A tryptophan sits on a helix of bacterial translation initiation factor IF-3, with an exposed strand edge and charged residues nearby. How should a 68-residue minibinder meet such a surface? Every structure here is a model, and every effect on binding is a prediction drawn from those models.

The target sequence: MRVIGEDGSQLGVLSKAEAIRAAQEAGLDLVEVSSSANPPVAKIVDWGKYNYQREKQLQKNRRNAKSNELKEMRFGLKIGGHDIDVKLSKICKFLDNGSKVKLSIVLRGRELAHKELAFELADKLLDKLGQDIAVDQQPQFAGKQLTMVIRSTKNA

The starting binder: GPERAFDLARERARELGDGPTLIVIRPPARLLAEGELDEEELENAAYLVIVVVEDEDYRERTVRFLVN

A model of the two together, with the target as the first chain:
Amino acid sequence: MRVIGEDGSQLGVLSKAEAIRAAQEAGLDLVEVSSSANPPVAKIVDWGKYNYQREKQLQKNRRNAKSNELKEMRFGLKIGGHDIDVKLSKICKFLDNGSKVKLSIVLRGRELAHKELAFELADKLLDKLGQDIAVDQQPQFAGKQLTMVIRSTKNA
Amino acid sequence: GPERAFDLARERARELGDGPTLIVIRPPARLLAEGELDEEELENAAYLVIVVVEDEDYRERTVRFLVN
Repeated sequence: MRVIGEDGSQLGVLSKAEAIRAAQEAGLDLVEVSSSANPPVAKIVDWGKYNYQREKQLQKNRRNAKSNELKEMRFGLKIGGHDIDVKLSKICKFLDNGSKVKLSIVLRGRELAHKELAFELADKLLDKLGQDIAVDQQPQFAGKQLTMVIRSTKNA
Repeated sequence: GPERAFDLARERARELGDGPTLIVIRPPARLLAEGELDEEELENAAYLVIVVVEDEDYRERTVRFLVN
């Protein structure tokens, strides 16, 4: 494995035993950071310090990835106008953060005989969302739900 | 030994997931304090192994174990 010392110096290609001995002599840990490399890459570091910085970077990456996550918003067929506006506000917030949104209109009981009303609600929701929306998945039924997927076309 | 420690770490990593993997090896503190480990002593030492695997959401799965 290629071994990198705490100060960034390259110790060369060492066996696993040699790498562990080098870490032991430094009073530190051996961390294999790239097993896919040939040879694998390892660092001699204090794991506590190394892991602290790595966790901070992971938190930043999660925030960025969350902005691209698919969010879901569910509607009942008989949803009132105020509740529509509340949900649309949340949808706009997700879209502004770069997320895609899956809209699901859930039908219950006798409503399943009136699937055309779900399409009408979907059209109403799209009209209210405005012109800066792309539909990545057109409205379609999956069991008892009419689903569609939308994203923002606005440049941020 | 060293080879067995890495072999078990890779096995445990596959159980945790397919994402980017870190393998941490820490020899016991008593053995580190002596600074005299020959090849046989390294083979027989107990190692603390920490395996960390990331997923696509930048969350982690971690396992810790000893290998002798």

That tryptophan is the target's W47. The binder lays its first strand along target residues L30 to E32, its first helix against target K16 and I20, and its third strand near target R54 to R62. We compare each mutant with the template, meaning the best design so far.

Does the R59D mutant gain or lose affinity for the target? Neither; its predicted affinity is about the same. On the binder's third strand, R59 only grazes target R62, and aspartate finds no lasting partner. The charge reversal seems to fall outside the working interface, and we keep the template.

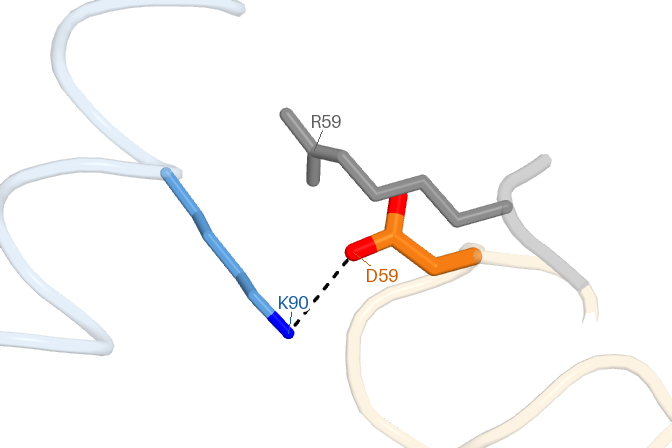
R59D near target K90, with the old binder laid onto the new pose, the old side chain gray, the new one orange and the target blue. These views use one predicted model apiece and draw its polar contacts as dashes; the text follows the consensus of the predictions, so the two can differ.

Does F6L hurt binding? No, predicted binding is essentially unchanged. In the binder's first helix, F6 rests against target M1, K16, L30 and E32, while the smaller leucine keeps only K16. New salt bridges, from binder D7 to target K16 and binder R30 to target D29, may offset the losses. The template stays.

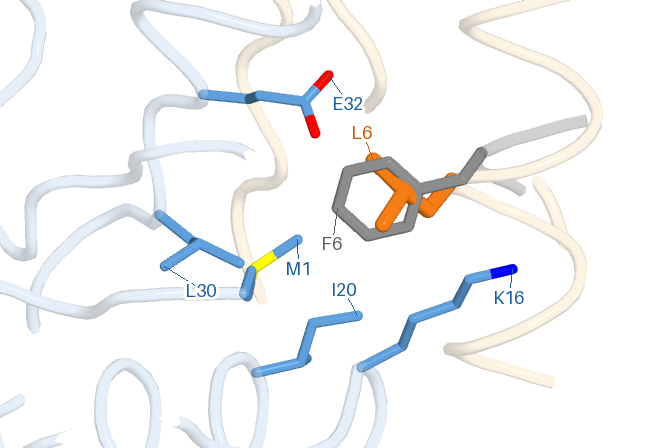
F6L with target M1, K16, I20, L30 and E32.

What should we expect of L22A? Binding is likely impaired. From the binder's first strand, L22 reaches target V33, W47 and R54. Alanine retains only W47, and the binder shifts on the target. The leucine's bulk probably helps seat this template, so we retain it.

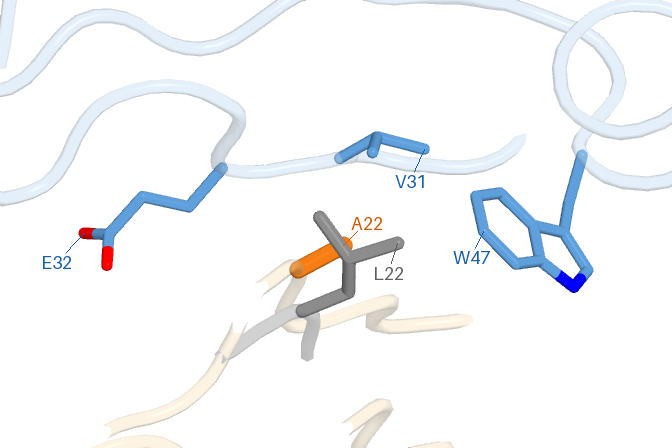
L22A with target V31, E32 and W47, the old binder laid onto the new pose.

Suppose a colleague says that combining T21F, I23W, I25V and Y58I weakens binding. Do you agree? The prediction does: this mutant fares far worse, with no reliable pose. In the template, binder T21 skims target E32 and V33, binder I23 and I25 make backbone hydrogen bonds to target E32 and L30, and binder Y58 lies against target L58, N61 and R62. Bulkier side chains might disturb the strand pairing, but we cannot single out a substitution. All four are dropped.

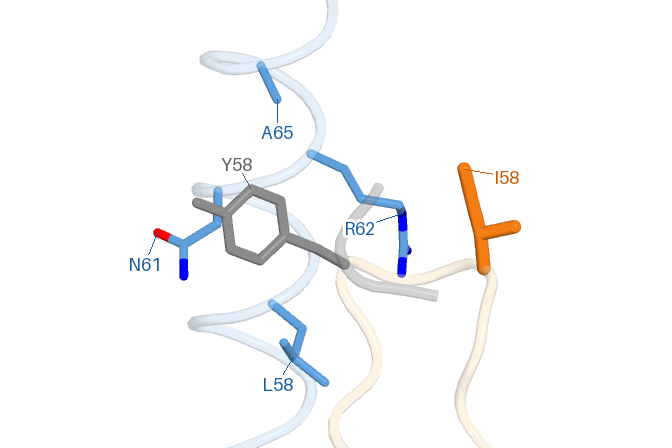
Y58I with target L58, N61, R62 and A65, the mutant laid onto the template's pose.

Could A29N boost affinity? Yes, it likely does. A29, in the binder's second helix, has no regular partner, whereas asparagine's amide hydrogen-bonds to the backbone of target Q24. That bond may outweigh the one lost between binder L37 and target R21. This mutant becomes the template.

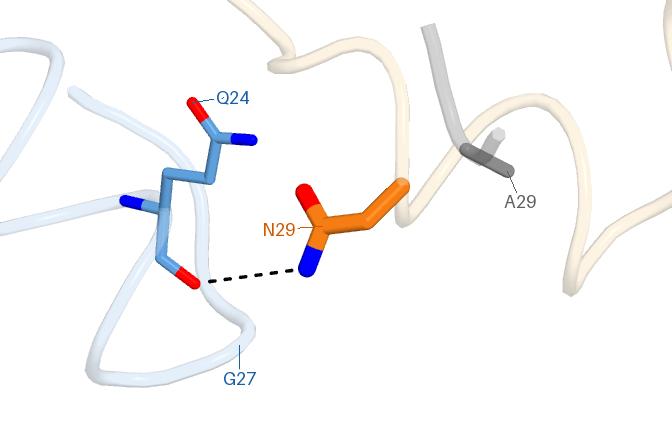
A29N with target Q24 and G27.

Is affinity gained or lost with V24P, R30E, I50V and Y58F together? The model predicts a large loss and cannot place the binder with confidence. In the template, binder V24 contacts target V31 and W47, binder R30 forms salt bridges with target D29 and D46, binder I50 brushes target W47, and binder Y58 runs along the target helix from L58 to A65. Proline suits a strand poorly, and glutamate would face two acids. Either could matter, but neither is tested alone. The template stands.

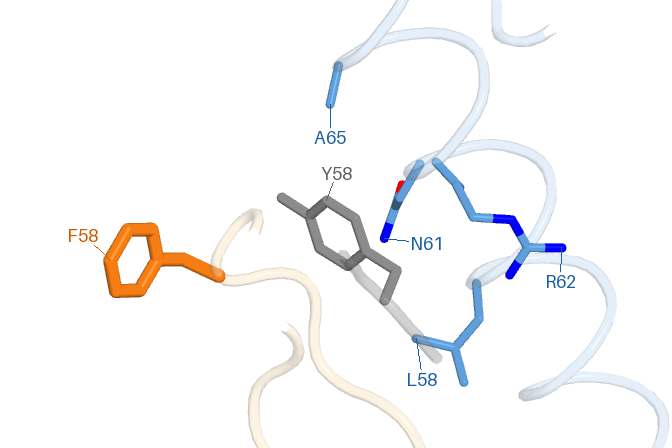
Y58F with target L58, N61, R62 and A65, the mutant laid onto the template's pose.

Is E54D harmful to binding? Yes, it is predicted to hurt. E54, on the binder's second strand, leans on target L58. The shorter aspartate trades that contact for a salt bridge with target R54, while binder Y58 loses target L58, N61 and A65. The new ion pair apparently does not repay the lost packing, so glutamate stays.

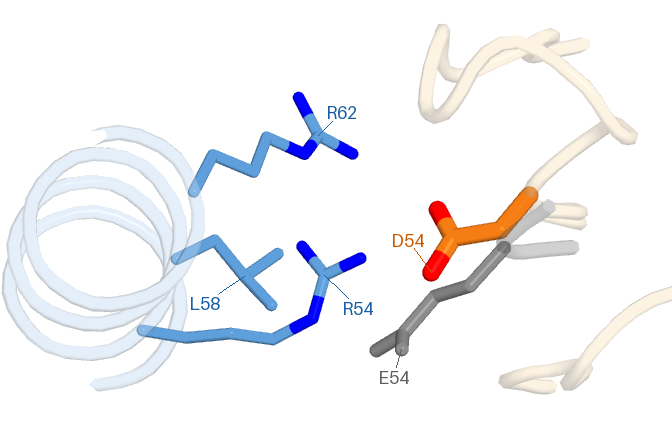
E54D with target R54, L58 and R62.

How should E56K compare with the template? Its binding is likely comparable. Neither glutamate nor lysine in this binder loop holds on to the target, which probably explains the indifference to charge. We do not carry it forward.

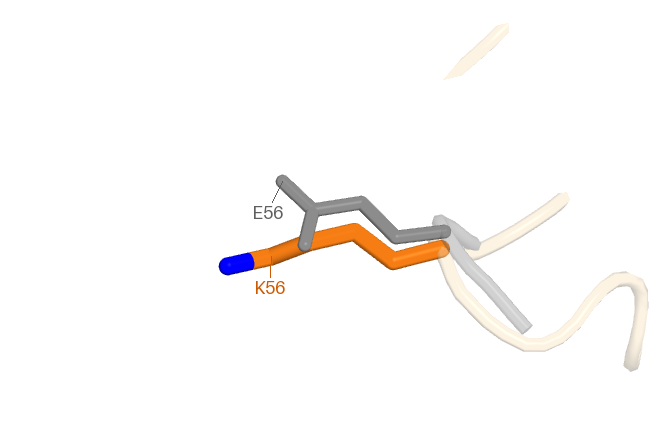
E56K, with no target residue close enough to draw.

Would you believe a claim that P20R, P28A, N29Q and R64S together weaken binding? The model says otherwise: predicted binding is stronger. Binder R20 just reaches target V33, which the proline did not. Binder A28 gives up a faint touch on target Q24, Q29 loses the asparagine's hydrogen bond, and position 64 remains out of contact.

Meanwhile, target W47 changes partners, gaining binder R26 and I50 as binder L22 lets go of it and of target V33 and R54. So the contacts of L22 and N29 are dispensable in this setting. Repacking around the tryptophan may explain the gain, though no single substitution earns the credit. All four enter the template.

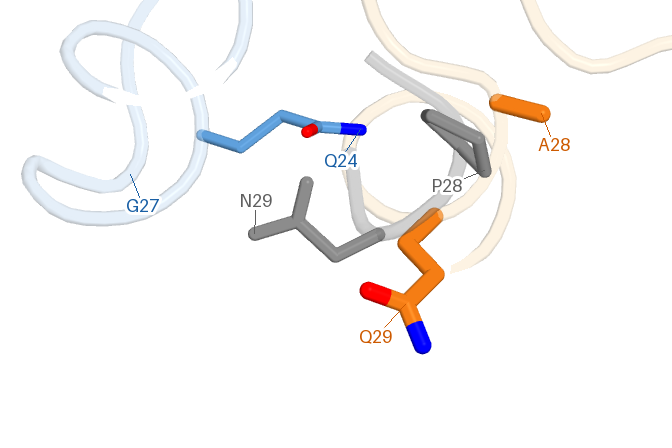
N29Q and P28A with target Q24 and G27.

Might G35R strengthen binding? Yes, a gain is expected. Yet neither glycine nor arginine in this binder loop makes a lasting target contact. Elsewhere, binder R20 gains a hydrogen bond to the backbone of target V33. The effect may be indirect, and the contacts do not show how it arises. We adopt G35R.

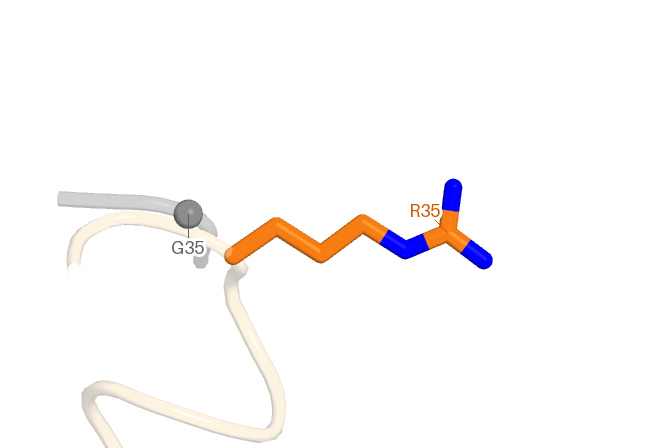
G35R, with no target residue close enough to draw.

Does the D57E mutant gain affinity or lose it? Neither, by the prediction. Both acids merely graze target R62 from a binder loop, so the extra methylene seems to buy nothing. The template is unchanged.

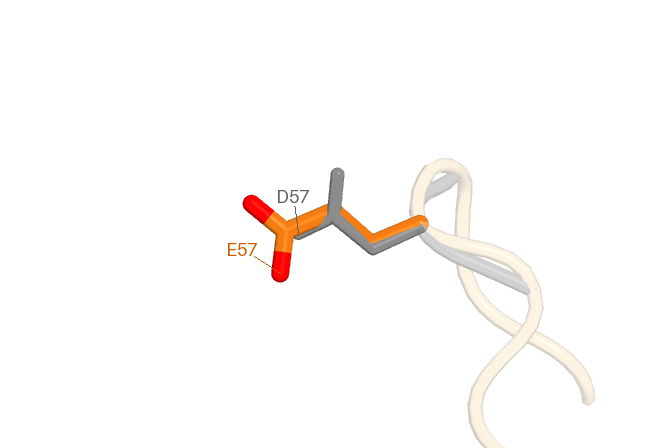
D57E, with no target residue close enough to draw.

Does R30H damage binding? No, modeled binding is much the same. From the binder's second helix, R30 hydrogen-bonds to the backbone of target G27, lies against target L28 and forms salt bridges with target D29 and D46. Histidine keeps the first two contacts and hydrogen-bonds to both aspartates, suggesting that a donor can stand in for a full positive charge. We stay with arginine.

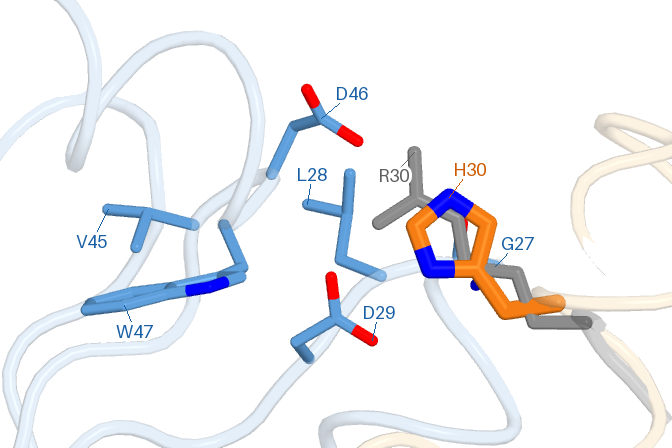
R30H with target G27, L28, D29, V45, D46 and W47.

What outcome do you expect for R10E? Binding is likely on a par with the template. In the binder's first helix, R10 pairs with target E32 but also sits near the positive target K16. Glutamate gives up both the attraction and the repulsion, hardly reaching K16, and the two changes may cancel. R10 remains.

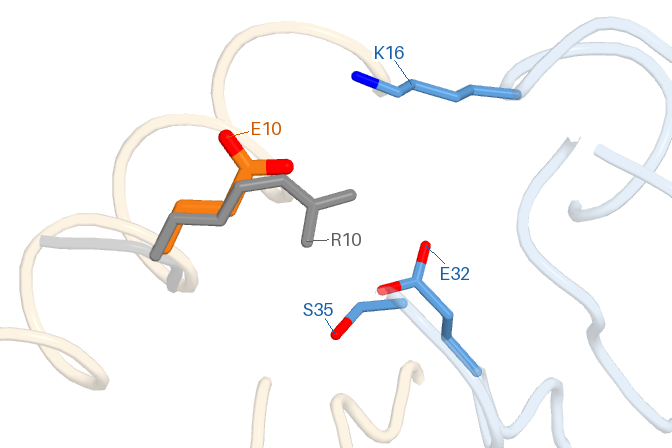
R10E with target K16, E32 and S35.

Is it true that combining R20Q, R30E, Y47V and V52L weakens binding? Yes, according to the model. Binder Q20 lacks the hydrogen bond to target V33, and binder E30 replaces two salt bridges with a like charge beside target D29. Binder V47 loses the tyrosine's packing on target I20, while binder L52 keeps the valine's contact with target W47. Repulsion is a plausible cause, but the blame cannot be divided among the four. We take none of them.

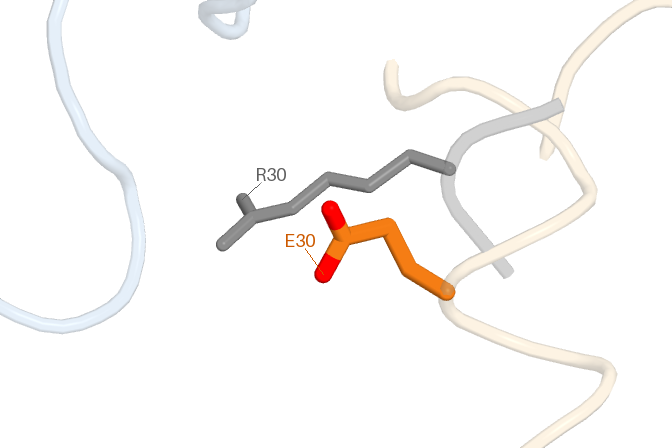
R30E, with the old binder laid onto the new pose and no target residue close enough to draw.

Could E60Q improve affinity? No, predicted binding is far worse. E60, on the binder's third strand, forms a salt bridge with target R54 despite lying near target E55. Glutamine has almost the same shape but no charge, and only skims target N51, R54, E55 and L58. Binder R26 and I50 also lose target W47, although binder L22 regains it. The salt bridge seems to be worth much more than the nearby repulsion costs, and we keep E60.

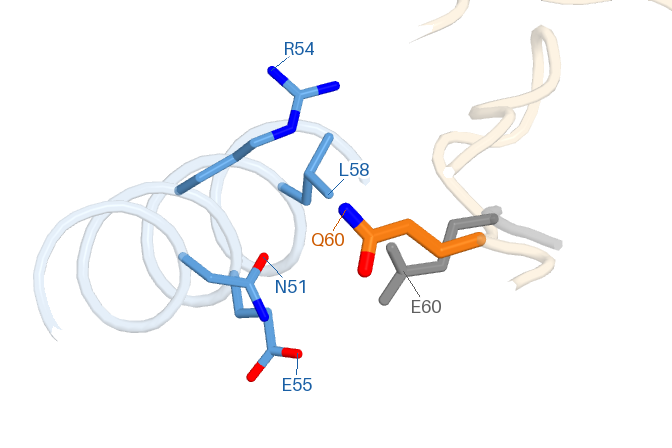
E60Q with target N51, R54, E55 and L58.

And does E60H gain or lose affinity? It is predicted to lose. Histidine settles against target E55 but makes no salt bridge with target R54. Both replacements remove the negative charge and both fare worse, which suggests that this position needs its acid. The template holds.

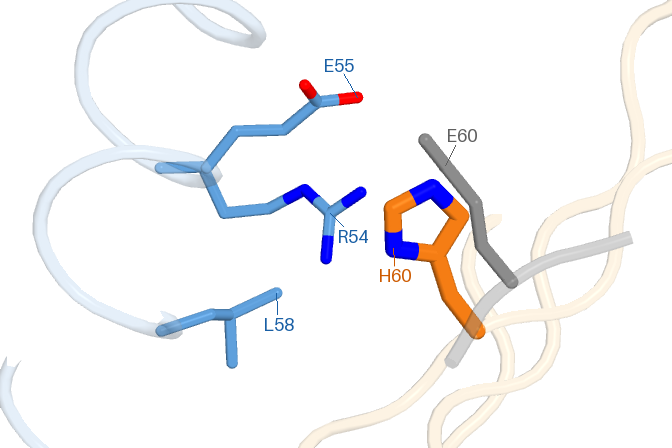
E60H with target R54, E55 and L58.

The best design overall is therefore the one that emerges with G35R, and it also carries P20R, P28A, A29Q and R64S relative to the start. Its predicted binding is far better than the starting binder's, and its interface is modeled with confidence.

The final binder: GPERAFDLARERARELGDGRTLIVIRPAQRLLAERELDEEELENAAYLVIVVVEDEDYRERTVSFLVN

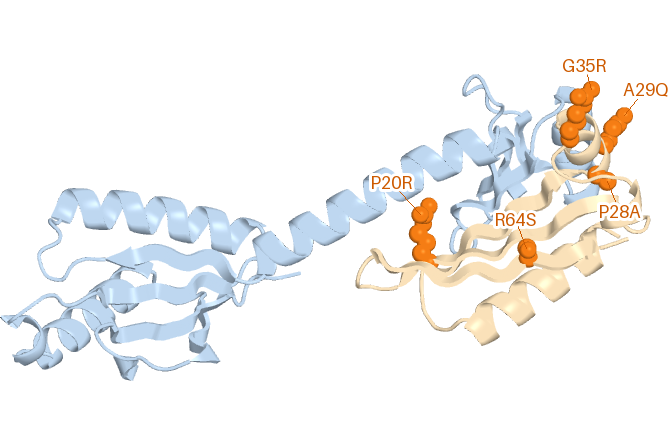
The final complex, with the target pale blue, the binder pale orange and side chains that differ from the start shown as orange spheres.

So what does this target want? The predictions favor a binder strand whose I23 and I25 pair by backbone hydrogen bonds with target E32 and L30. Around target W47 they favor nonpolar packing, supplied by binder V24, I50, V52 and the long side chain of R26. Binder Y47 covers target I20, Y58 lies along the target helix, and R20 donates a hydrogen bond to target V33, although none of these is tested alone.

Among polar contacts, the clearest preference is for an acid at binder position 60, facing target R54. Glutamate is favored over aspartate at binder position 54, beside target L58, and either arginine or histidine serves at binder position 30, facing target D29 and D46. Binder positions 6, 10, 56, 57 and 59 tolerate the substitutions tried, while arginine at 35 is favored without any direct contact.

The predictions argue against neutralizing binder E60, shortening E54, or trimming L22 while it contacts the target. More tentatively, since the evidence comes from combined substitutions, they argue against an acid at binder position 30 and against proline or large aromatics in the middle of the pairing strand.